Interviewer: A tryptophan sits between an arginine and a lysine in a loop of our target, a JAB domain-containing protein from Sphingomonas.

The target sequence is: MGSLSVEQIRVMYLDSSYRLIKDQVVASGTRWKVRVEIHKILRKCILFDASAIIIAHNHPSSRWKPTPHDIESTRILAEASRLLSIEFVDHWIVTESGALSMRAAGLL

The starting binder is an antibody Fv: VH: QVQLQQSDAELVKPGASVKISCKASGYFYPGEDLHWVKQKPEQGLEWIGYIQLDDGETKYNEKFKGKATLTADKSSSTAYMQLNSLTSEDSAVYFCKMDIGPYWGQGTTLTVSS VL: DIVMTQSQKFMSTSLGNRVSVTCKASQNIDKYLAWFQQKPGQSPKTLIYSAAFRISGVPDRFTGSGSGTDFTLTINNVQSEDLAEYFCQQYYTNSYTFGGGTKLEIK

Predicted starting complex, target first:
Amino acid sequence: MGSLSVEQIRVMYLDSSYRLIKDQVVASGTRWKVRVEIHKILRKCILFDASAIIIAHNHPSSRWKPTPHDIESTRILAEASRLLSIEFVDHWIVTESGALSMRAAGLL
Amino acid sequence: QVQLQQSDAELVKPGASVKISCKASGYFYPGEDLHWVKQKPEQGLEWIGYIQLDDGETKYNEKFKGKATLTADKSSSTAYMQLNSLTSEDSAVYFCKMDIGPYWGQGTTLTVSS
Amino acid sequence: DIVMTQSQKFMSTSLGNRVSVTCKASQNIDKYLAWFQQKPGQSPKTLIYSAAFRISGVPDRFTGSGSGTDFTLTINNVQSEDLAEYFCQQYYTNSYTFGGGTKLEIK
């Protein structure tokens, strides 16, 4: 098993009862570009009739921490979601050490 | 939600050693770094170092190398700071702090007095 | 080491006023800057992360700004509970350093 996981950002689209409608990878490998991905994410909320979203960030390192860019990007998406009456539930970062919830960590 | 509970205040003699604890409870990210900070009223805040709670990796402020030793017990989610060869300059309040988010311990007052 | 300088040790103001606390870094730290509030006898409380992002529960009258070397914490509509010491901290490197602090008082 020589393959290393690459960084992936996934969106989980949820209905009004928080049931999963669909999840999709929206970025892989390279740096997340929130302005481009915001448009794609929110368009799919409309297409799927989603009421809420969760962002999941899979990181292959045990020491990943949010950068100022990660925090800025997350908060921009959360605000854009709020303006469209779509609940931004959380941003989870999954590392080799476990899961970091940005909401539970006080960053949302 | 994370809570950081530190051990009680210590009164010790010069030359002794002391071990201060910081126990994390509630929500917990094992890849977290736990930092130690020294505060004297007239000198402000001074960073001592950190320990990564999952793998035990440490980094020290050069000023505190040889003075402070950071360890952790992963099974109890407890970090420890040992201070050696105590002098009056070590009298301070010591805080632990999670690197991510706003969580600070309540502080442990150390008084070094003959 | 990255030196963090808060040039004003004390500031006085009146209730309802706007005050700005400044912090300068000795080198470019991007937005890796946090602001803390500390009231007497208490642990520090994180107000601002990433130069401008308020921690949940912090009133929106607290705003952070700046990037690079010059940073500002602005308190609008100062309230009596805002009487505290404010200090900045860089986390651009893994070797954190703090500003010397600025004590805010009301006339």

How does it sit on the target?

Designer: Every structure and outcome here is a computed prediction, untested by experiment. I number each chain sequentially and label binder residues heavy or light. Heavy Y27 and Y29 lie against the target strand around A99 and L100. Heavy D33 and E57 form salt bridges with target R63, and heavy D99 with target K65. The light chain covers the target's helical P68, I71 and R75.

Interviewer: If we introduce heavy D33->E, should we expect the binder to improve?

Designer: No, expect no meaningful change. In CDR-H1, the longer acid leaves target R63, pairs with K65 and rests against W64. One salt bridge replaces another, apparently an even trade, so the start remains the working design.

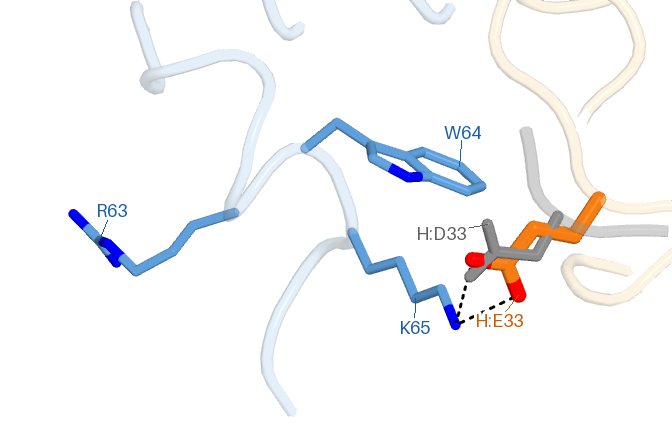
Heavy D33->E, with the old side chain in gray, the new one in orange, and target R63, W64 and K65 in blue. Only one of the repeated predictions is pictured each time, with dashes for its possible hydrogen bonds; the discussion ignores those that don't recur across predictions.

Interviewer: I need a binder at least as good as the working design. Does light Y32->I clear that bar?

Designer: No, it is predicted to fall far short. The CDR-L1 tyrosine lies against target P68, and with isoleucine the antibody has no reliable placement. Aromatic faces suit proline rings, and a branched side chain may be a poor substitute.

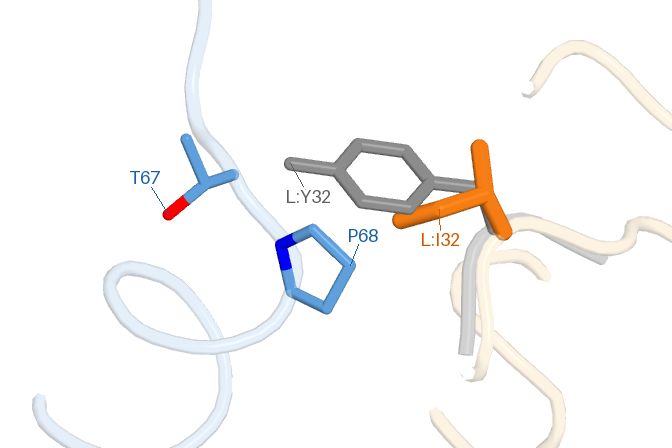
Light Y32->I, laid onto the earlier design's pose, with target T67 and P68.

Interviewer: What is the expected binding outcome of heavy P30->Y?

Designer: Probably much diminished binding. The proline only grazes target S97, yet the tyrosine candidate finds no convincing binding position. I suspect proline helps shape CDR-H1 so that its neighbours can reach the target.

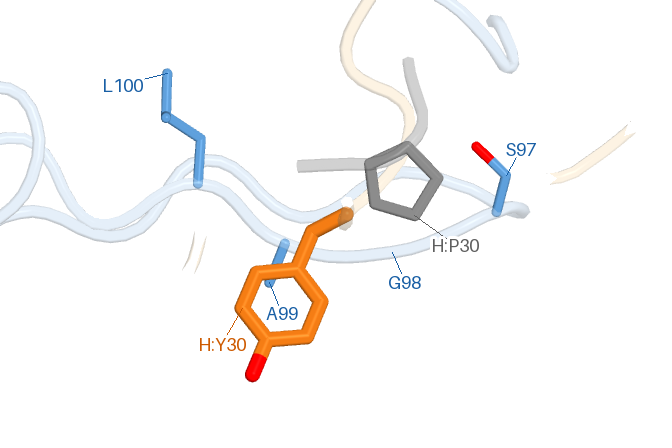
Heavy P30->Y beside target S97, G98, A99 and L100.

Interviewer: Relative to the working design, would light Y32->F raise or lower binding?

Designer: Neither; predicted binding is about the same, and we keep tyrosine. Phenylalanine still leans on target P68. Alongside the isoleucine result, this suggests that the ring matters and the hydroxyl is dispensable.

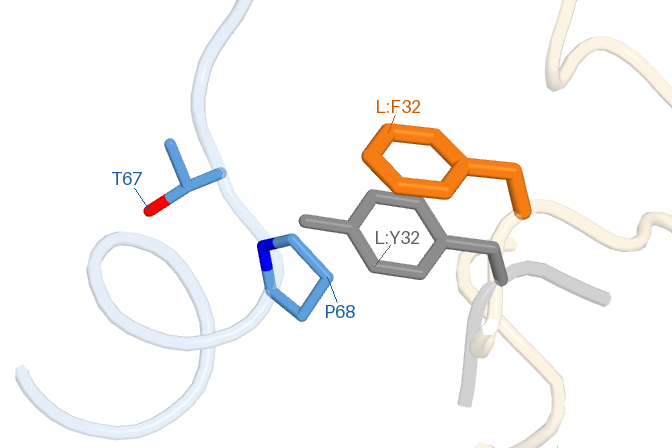
Light Y32->F near target T67 and P68.

Interviewer: Is heavy Q52->R an upgrade?

Designer: Yes, a predicted upgrade, and it joins the working design. The CDR-H2 glutamine rests on target R63, whereas arginine makes no lasting target contact. Heavy D33 loses its bridge to R63, heavy Y29 and E32 settle against target W64, and heavy Y27 shifts from target L100 to W92. Similar shifts occur in the neutral candidates, though, so they don't fully explain the gain.

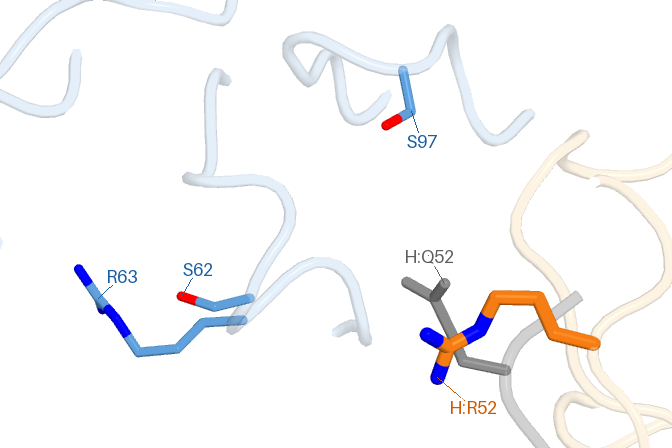
Heavy Q52->R with target S62, R63 and S97.

Interviewer: If we introduce heavy D33->E on this new background, should we expect improvement?

Designer: No, expect a steep decline. Aspartate now just brushes target W64, and glutamate again bridges to K65. But heavy Y29 and E32 come away from W64, and heavy R52 ends up against target R63. Lost packing and neighbouring positive charges plausibly outweigh the salt bridge.

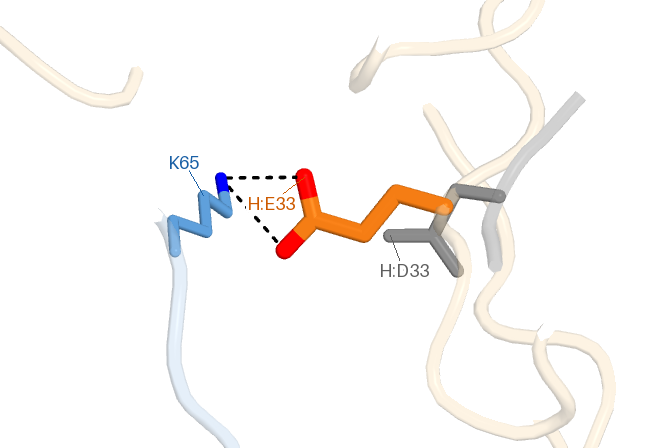
Heavy D33->E near target K65.

Interviewer: Does heavy Y29->F + light N94->D at least match the working design?

Designer: No, the prediction puts it far below. Phenylalanine keeps the packing along target W64, T95 and G98 to L100, but has no hydroxyl to hydrogen-bond with T95. In CDR-L3, light N94 hydrogen-bonds to target K65, while aspartate holds no stable contact. Either loss could matter, and this candidate cannot separate them.

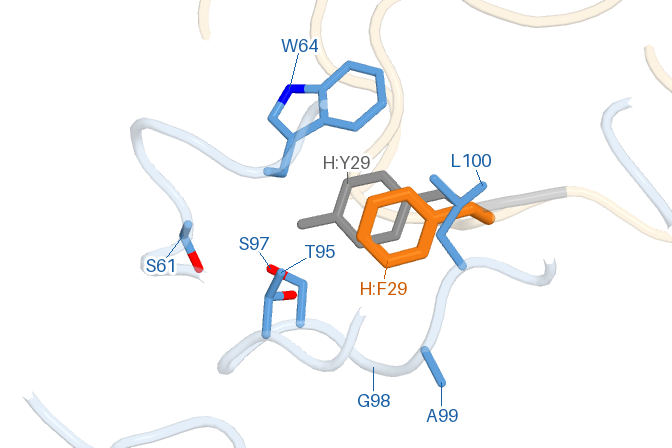
Heavy Y29->F among target residues including W64, T95, G98 and L100.

Interviewer: What should we expect from heavy G31->Y + light R54->E?

Designer: Expect much weaker binding. Heavy G31 skims target W64, and light R54 has a backbone hydrogen bond with target R75. After the mutations, the pose is uncertain. A bulky ring may crowd CDR-H1, or the charge reversal may disturb CDR-L2.

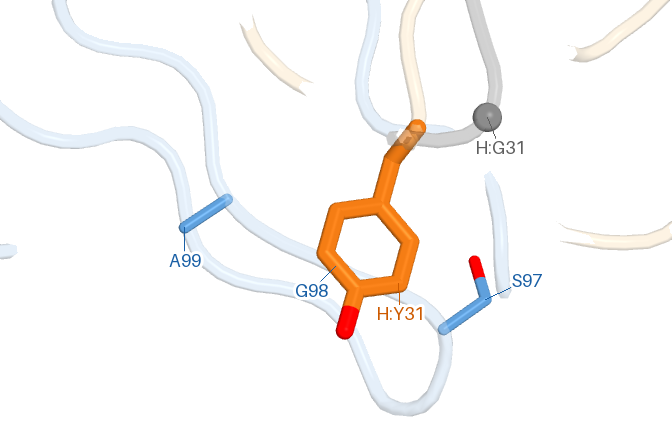
Heavy G31->Y beside target S97, G98 and A99.

Interviewer: Would light N94->D alone be expected to raise or lower binding?

Designer: Lower it, most likely. The hydrogen bond to target K65 gives way to a glancing contact, so an acid near a lysine does not guarantee a salt bridge. The predicted decline is smaller than with heavy Y29->F included, which suggests that removing that hydroxyl has its own cost.

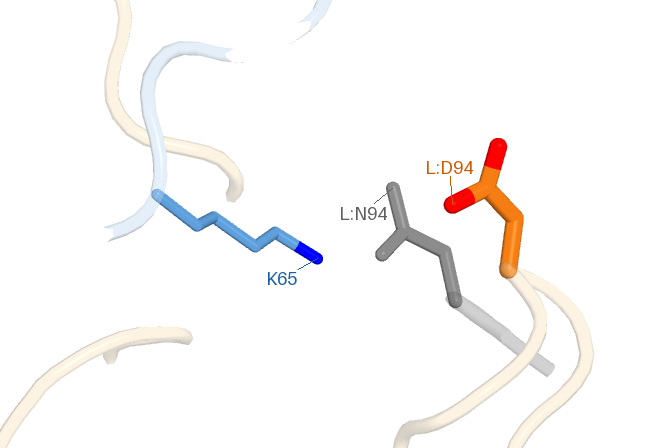
Light N94->D next to target K65.

Interviewer: Is heavy G31->D + heavy G101->P an upgrade?

Designer: No, a large predicted downgrade. Heavy G31 lightly touches target W64, and heavy G101, in CDR-H3, does the same with target A105 and L107. The candidate cannot be placed with confidence. Glycine permits tight spacing and unusual backbone angles, which either loop may need.

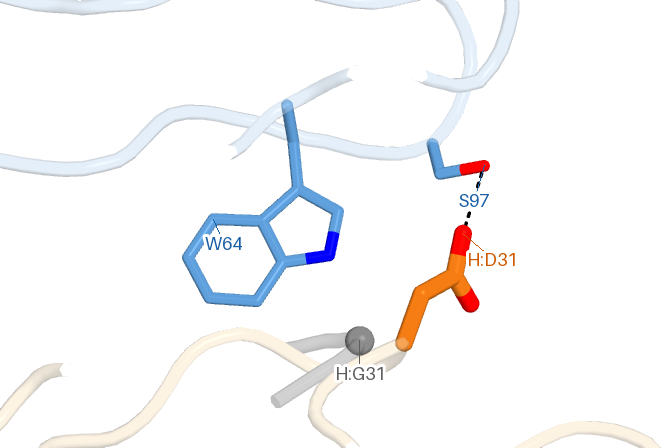
Heavy G31->D with target W64 and S97.

Interviewer: If we introduce heavy Y27->I + light F53->H, should the binder improve?

Designer: No, expect a sharp decline. Heavy Y27 lies against target W92, S101 and A104 and hydrogen-bonds to the A99 backbone, while light F53 covers target I71, E72 and R75. The candidate has no dependable pose. Isoleucine lacks both ring and hydroxyl, and histidine is more polar than phenylalanine, so either could be responsible.

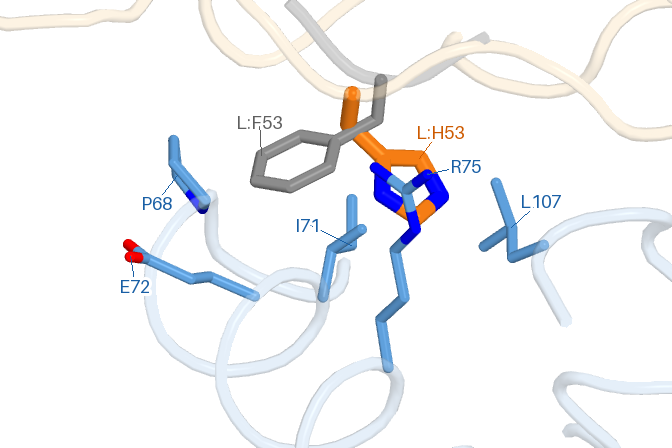
Light F53->H with target P68, I71, E72, R75 and L107.

Interviewer: With the working design as the bar, does heavy Y29->E + light F53->V clear it?

Designer: No, it is predicted to miss by a wide margin, with no clear binding arrangement. Glutamate brings charge to where heavy Y29 meets target W64 and L100, and valine offers less surface than light F53 to the helix around target I71. Both look unfavourable, though their shares are unknown.

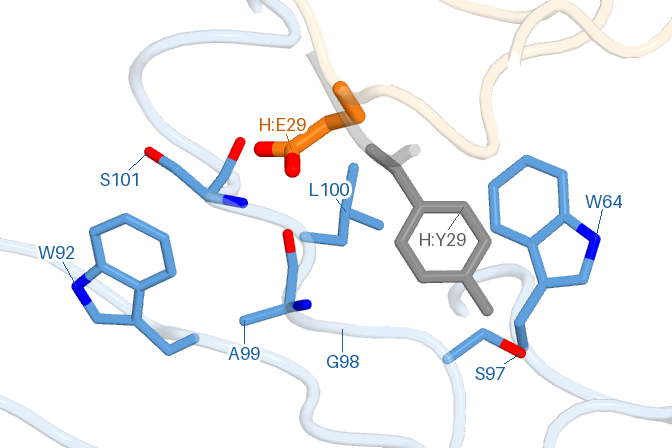
Heavy Y29->E, laid onto the earlier design's pose, with target residues including W64, W92, A99 and L100.

Interviewer: What is the expected outcome of heavy Y29->A + heavy P102->G?

Designer: Greatly diminished binding is the prediction, and no trustworthy pose emerges. Alanine presumably cannot span target W64, T95 and L100 as tyrosine does. Heavy P102 rests on target G106, and glycine could both remove that contact and loosen CDR-H3. Neither mutation is isolated here.

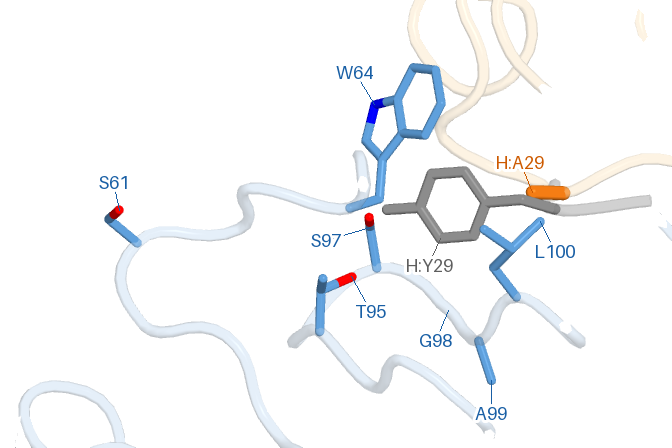
Heavy Y29->A among target residues including W64, T95, A99 and L100.

Interviewer: Relative to the working design, would heavy I100->V raise or lower binding?

Designer: Raise it, according to the prediction, so we carry it forward. This CDR-H3 isoleucine touches target W64, K65 and L107. Valine, one carbon smaller, keeps W64 and K65 and exchanges L107 for P66. Light F53 picks up target L107 and L108 while leaving E72 and R75, and light R54 loses its bond to R75. The smaller side chain may let the hydrophobic surfaces fit together more comfortably.

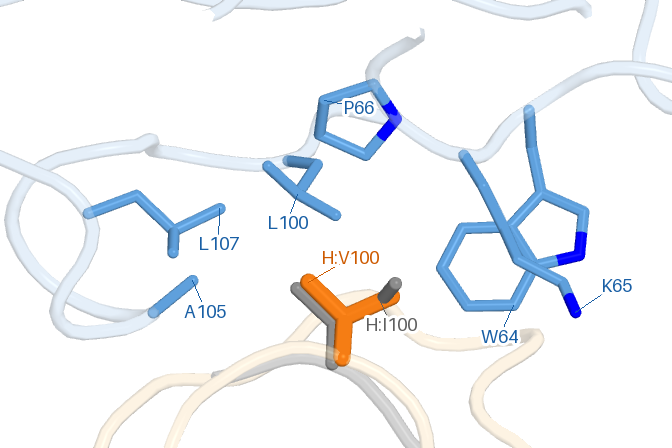
Heavy I100->V among target residues including W64, K65, P66 and L107.

Interviewer: Is heavy D33->E + light Y91->H an upgrade?

Designer: Yes, a computed upgrade, and both mutations enter the working design. Where aspartate only grazes target W64, glutamate lies against it and bridges to K65. Light position 91, in CDR-L3, has no consistent target contact before or after. Heavy Y103 also gains packing with target A104, and light S50 with target P68. This time the glutamate comes without lost W64 packing, perhaps helped by heavy V100 or light H91, but neither new mutation can take sole credit.

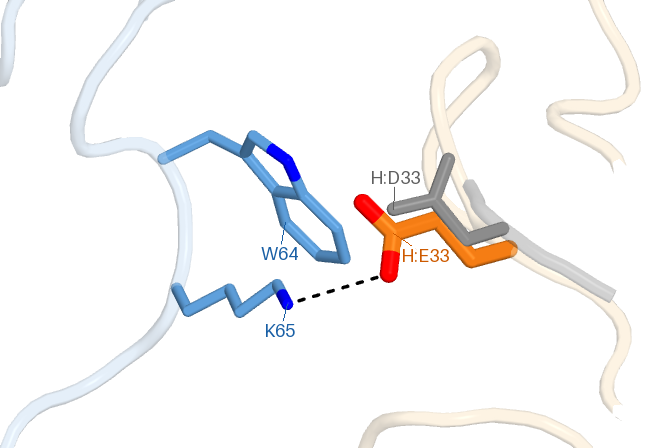
Heavy D33->E beside target W64 and K65.

Interviewer: If we introduce heavy P30->L, should we expect improvement?

Designer: No, expect a large decline. Proline brushes target S97 and A99, while leucine makes no regular contact. Heavy Y29 and E32 lose target W64, and although heavy D55 gains a salt bridge to target R63, the positive heavy R52 also crowds that arginine. As with tyrosine here, I infer that the loop needs proline's shape.

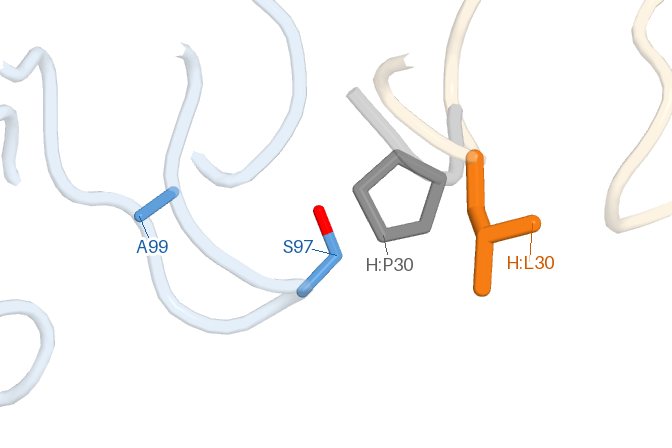
Heavy P30->L near target S97 and A99.

Interviewer: I need to at least match the working design. Does heavy E33->R + heavy G101->D manage that?

Designer: No, it is predicted to fall well short, and its placement is unresolved. Arginine replaces the acid paired with target K65, inviting repulsion. Aspartate adds charge where glycine skims the nonpolar target A105 and L107. Either might be enough.

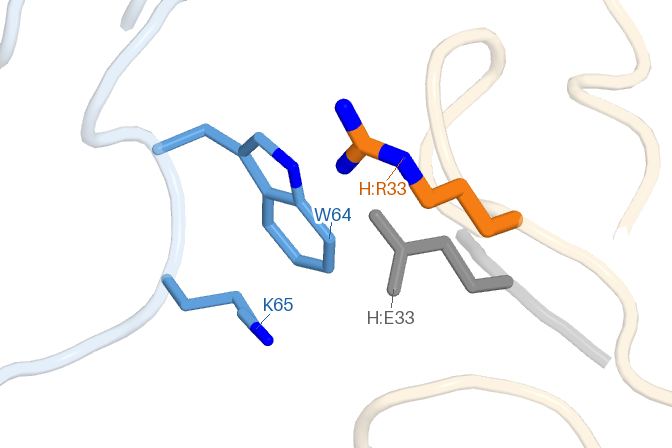
Heavy E33->R with target W64 and K65.

Interviewer: What is the expected binding outcome of heavy Y27->P?

Designer: Probably much diminished binding. Proline retains target A104 but loses W92, S101 and the hydrogen bond to the A99 backbone. Heavy Y29 also loses its hold on target T95 and G98, so the disturbance seems to spread along CDR-H1.

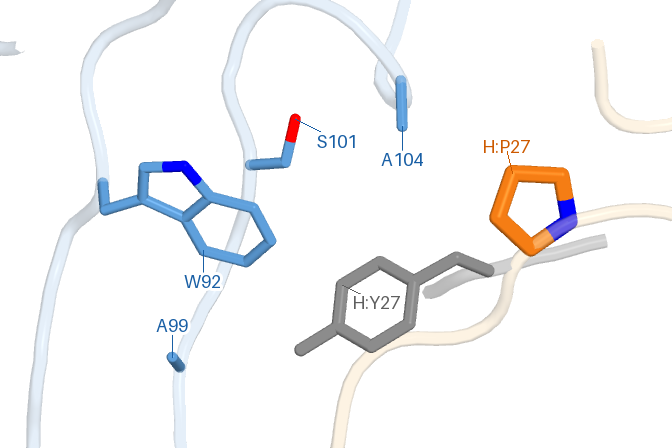
Heavy Y27->P with target W92, A99, S101 and A104.

Interviewer: Which design comes out best overall?

Designer: The one carrying heavy D33->E + heavy Q52->R + heavy I100->V + light Y91->H. It is predicted to be far better than the start, with a confidently modelled interface.

Its sequence is: VH: QVQLQQSDAELVKPGASVKISCKASGYFYPGEELHWVKQKPEQGLEWIGYIRLDDGETKYNEKFKGKATLTADKSSSTAYMQLNSLTSEDSAVYFCKMDVGPYWGQGTTLTVSS VL: DIVMTQSQKFMSTSLGNRVSVTCKASQNIDKYLAWFQQKPGQSPKTLIYSAAFRISGVPDRFTGSGSGTDFTLTINNVQSEDLAEYFCQQHYTNSYTFGGGTKLEIK

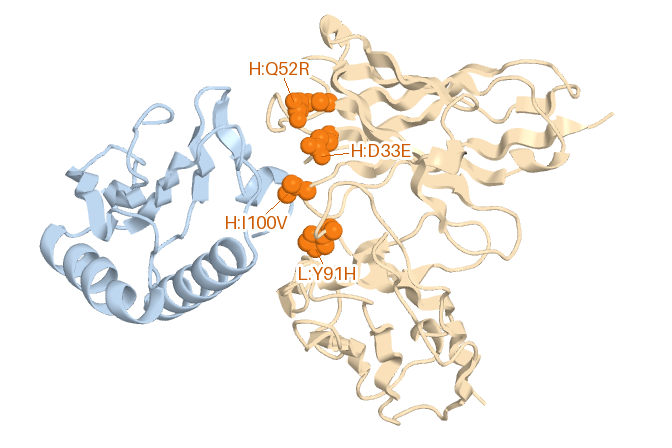
The whole final complex, with the target in pale blue, the binder in pale orange, and side chains that differ from the start as orange spheres.

Interviewer: What does this target want from a binder?

Designer: The predictions favor tyrosines at heavy 27 and 29, whose rings cover target W92, W64 and the strand around L100, with hydrogen bonds to A99 and T95. Around target K65, they favor acids at heavy 33 and 99 and a neutral asparagine at light 94, although glutamate at heavy 33 depends on its background. Compact valine is preferred to isoleucine at heavy 100, against target W64 to P66, and arginine to glutamine at heavy 52, apparently as long as it stays clear of target R63.

On the light chain, they favor an aromatic ring at 32 against target P68, with light Y49 and F53 covering target I71 and L107. They argue against replacing heavy P30 or pulling CDR-H1 away from target W64. Less certainly, since the evidence comes from paired mutations, they also discourage bulk or charge at heavy G31 and G101, a smaller or more polar residue at light 53, and a positive charge at heavy 33.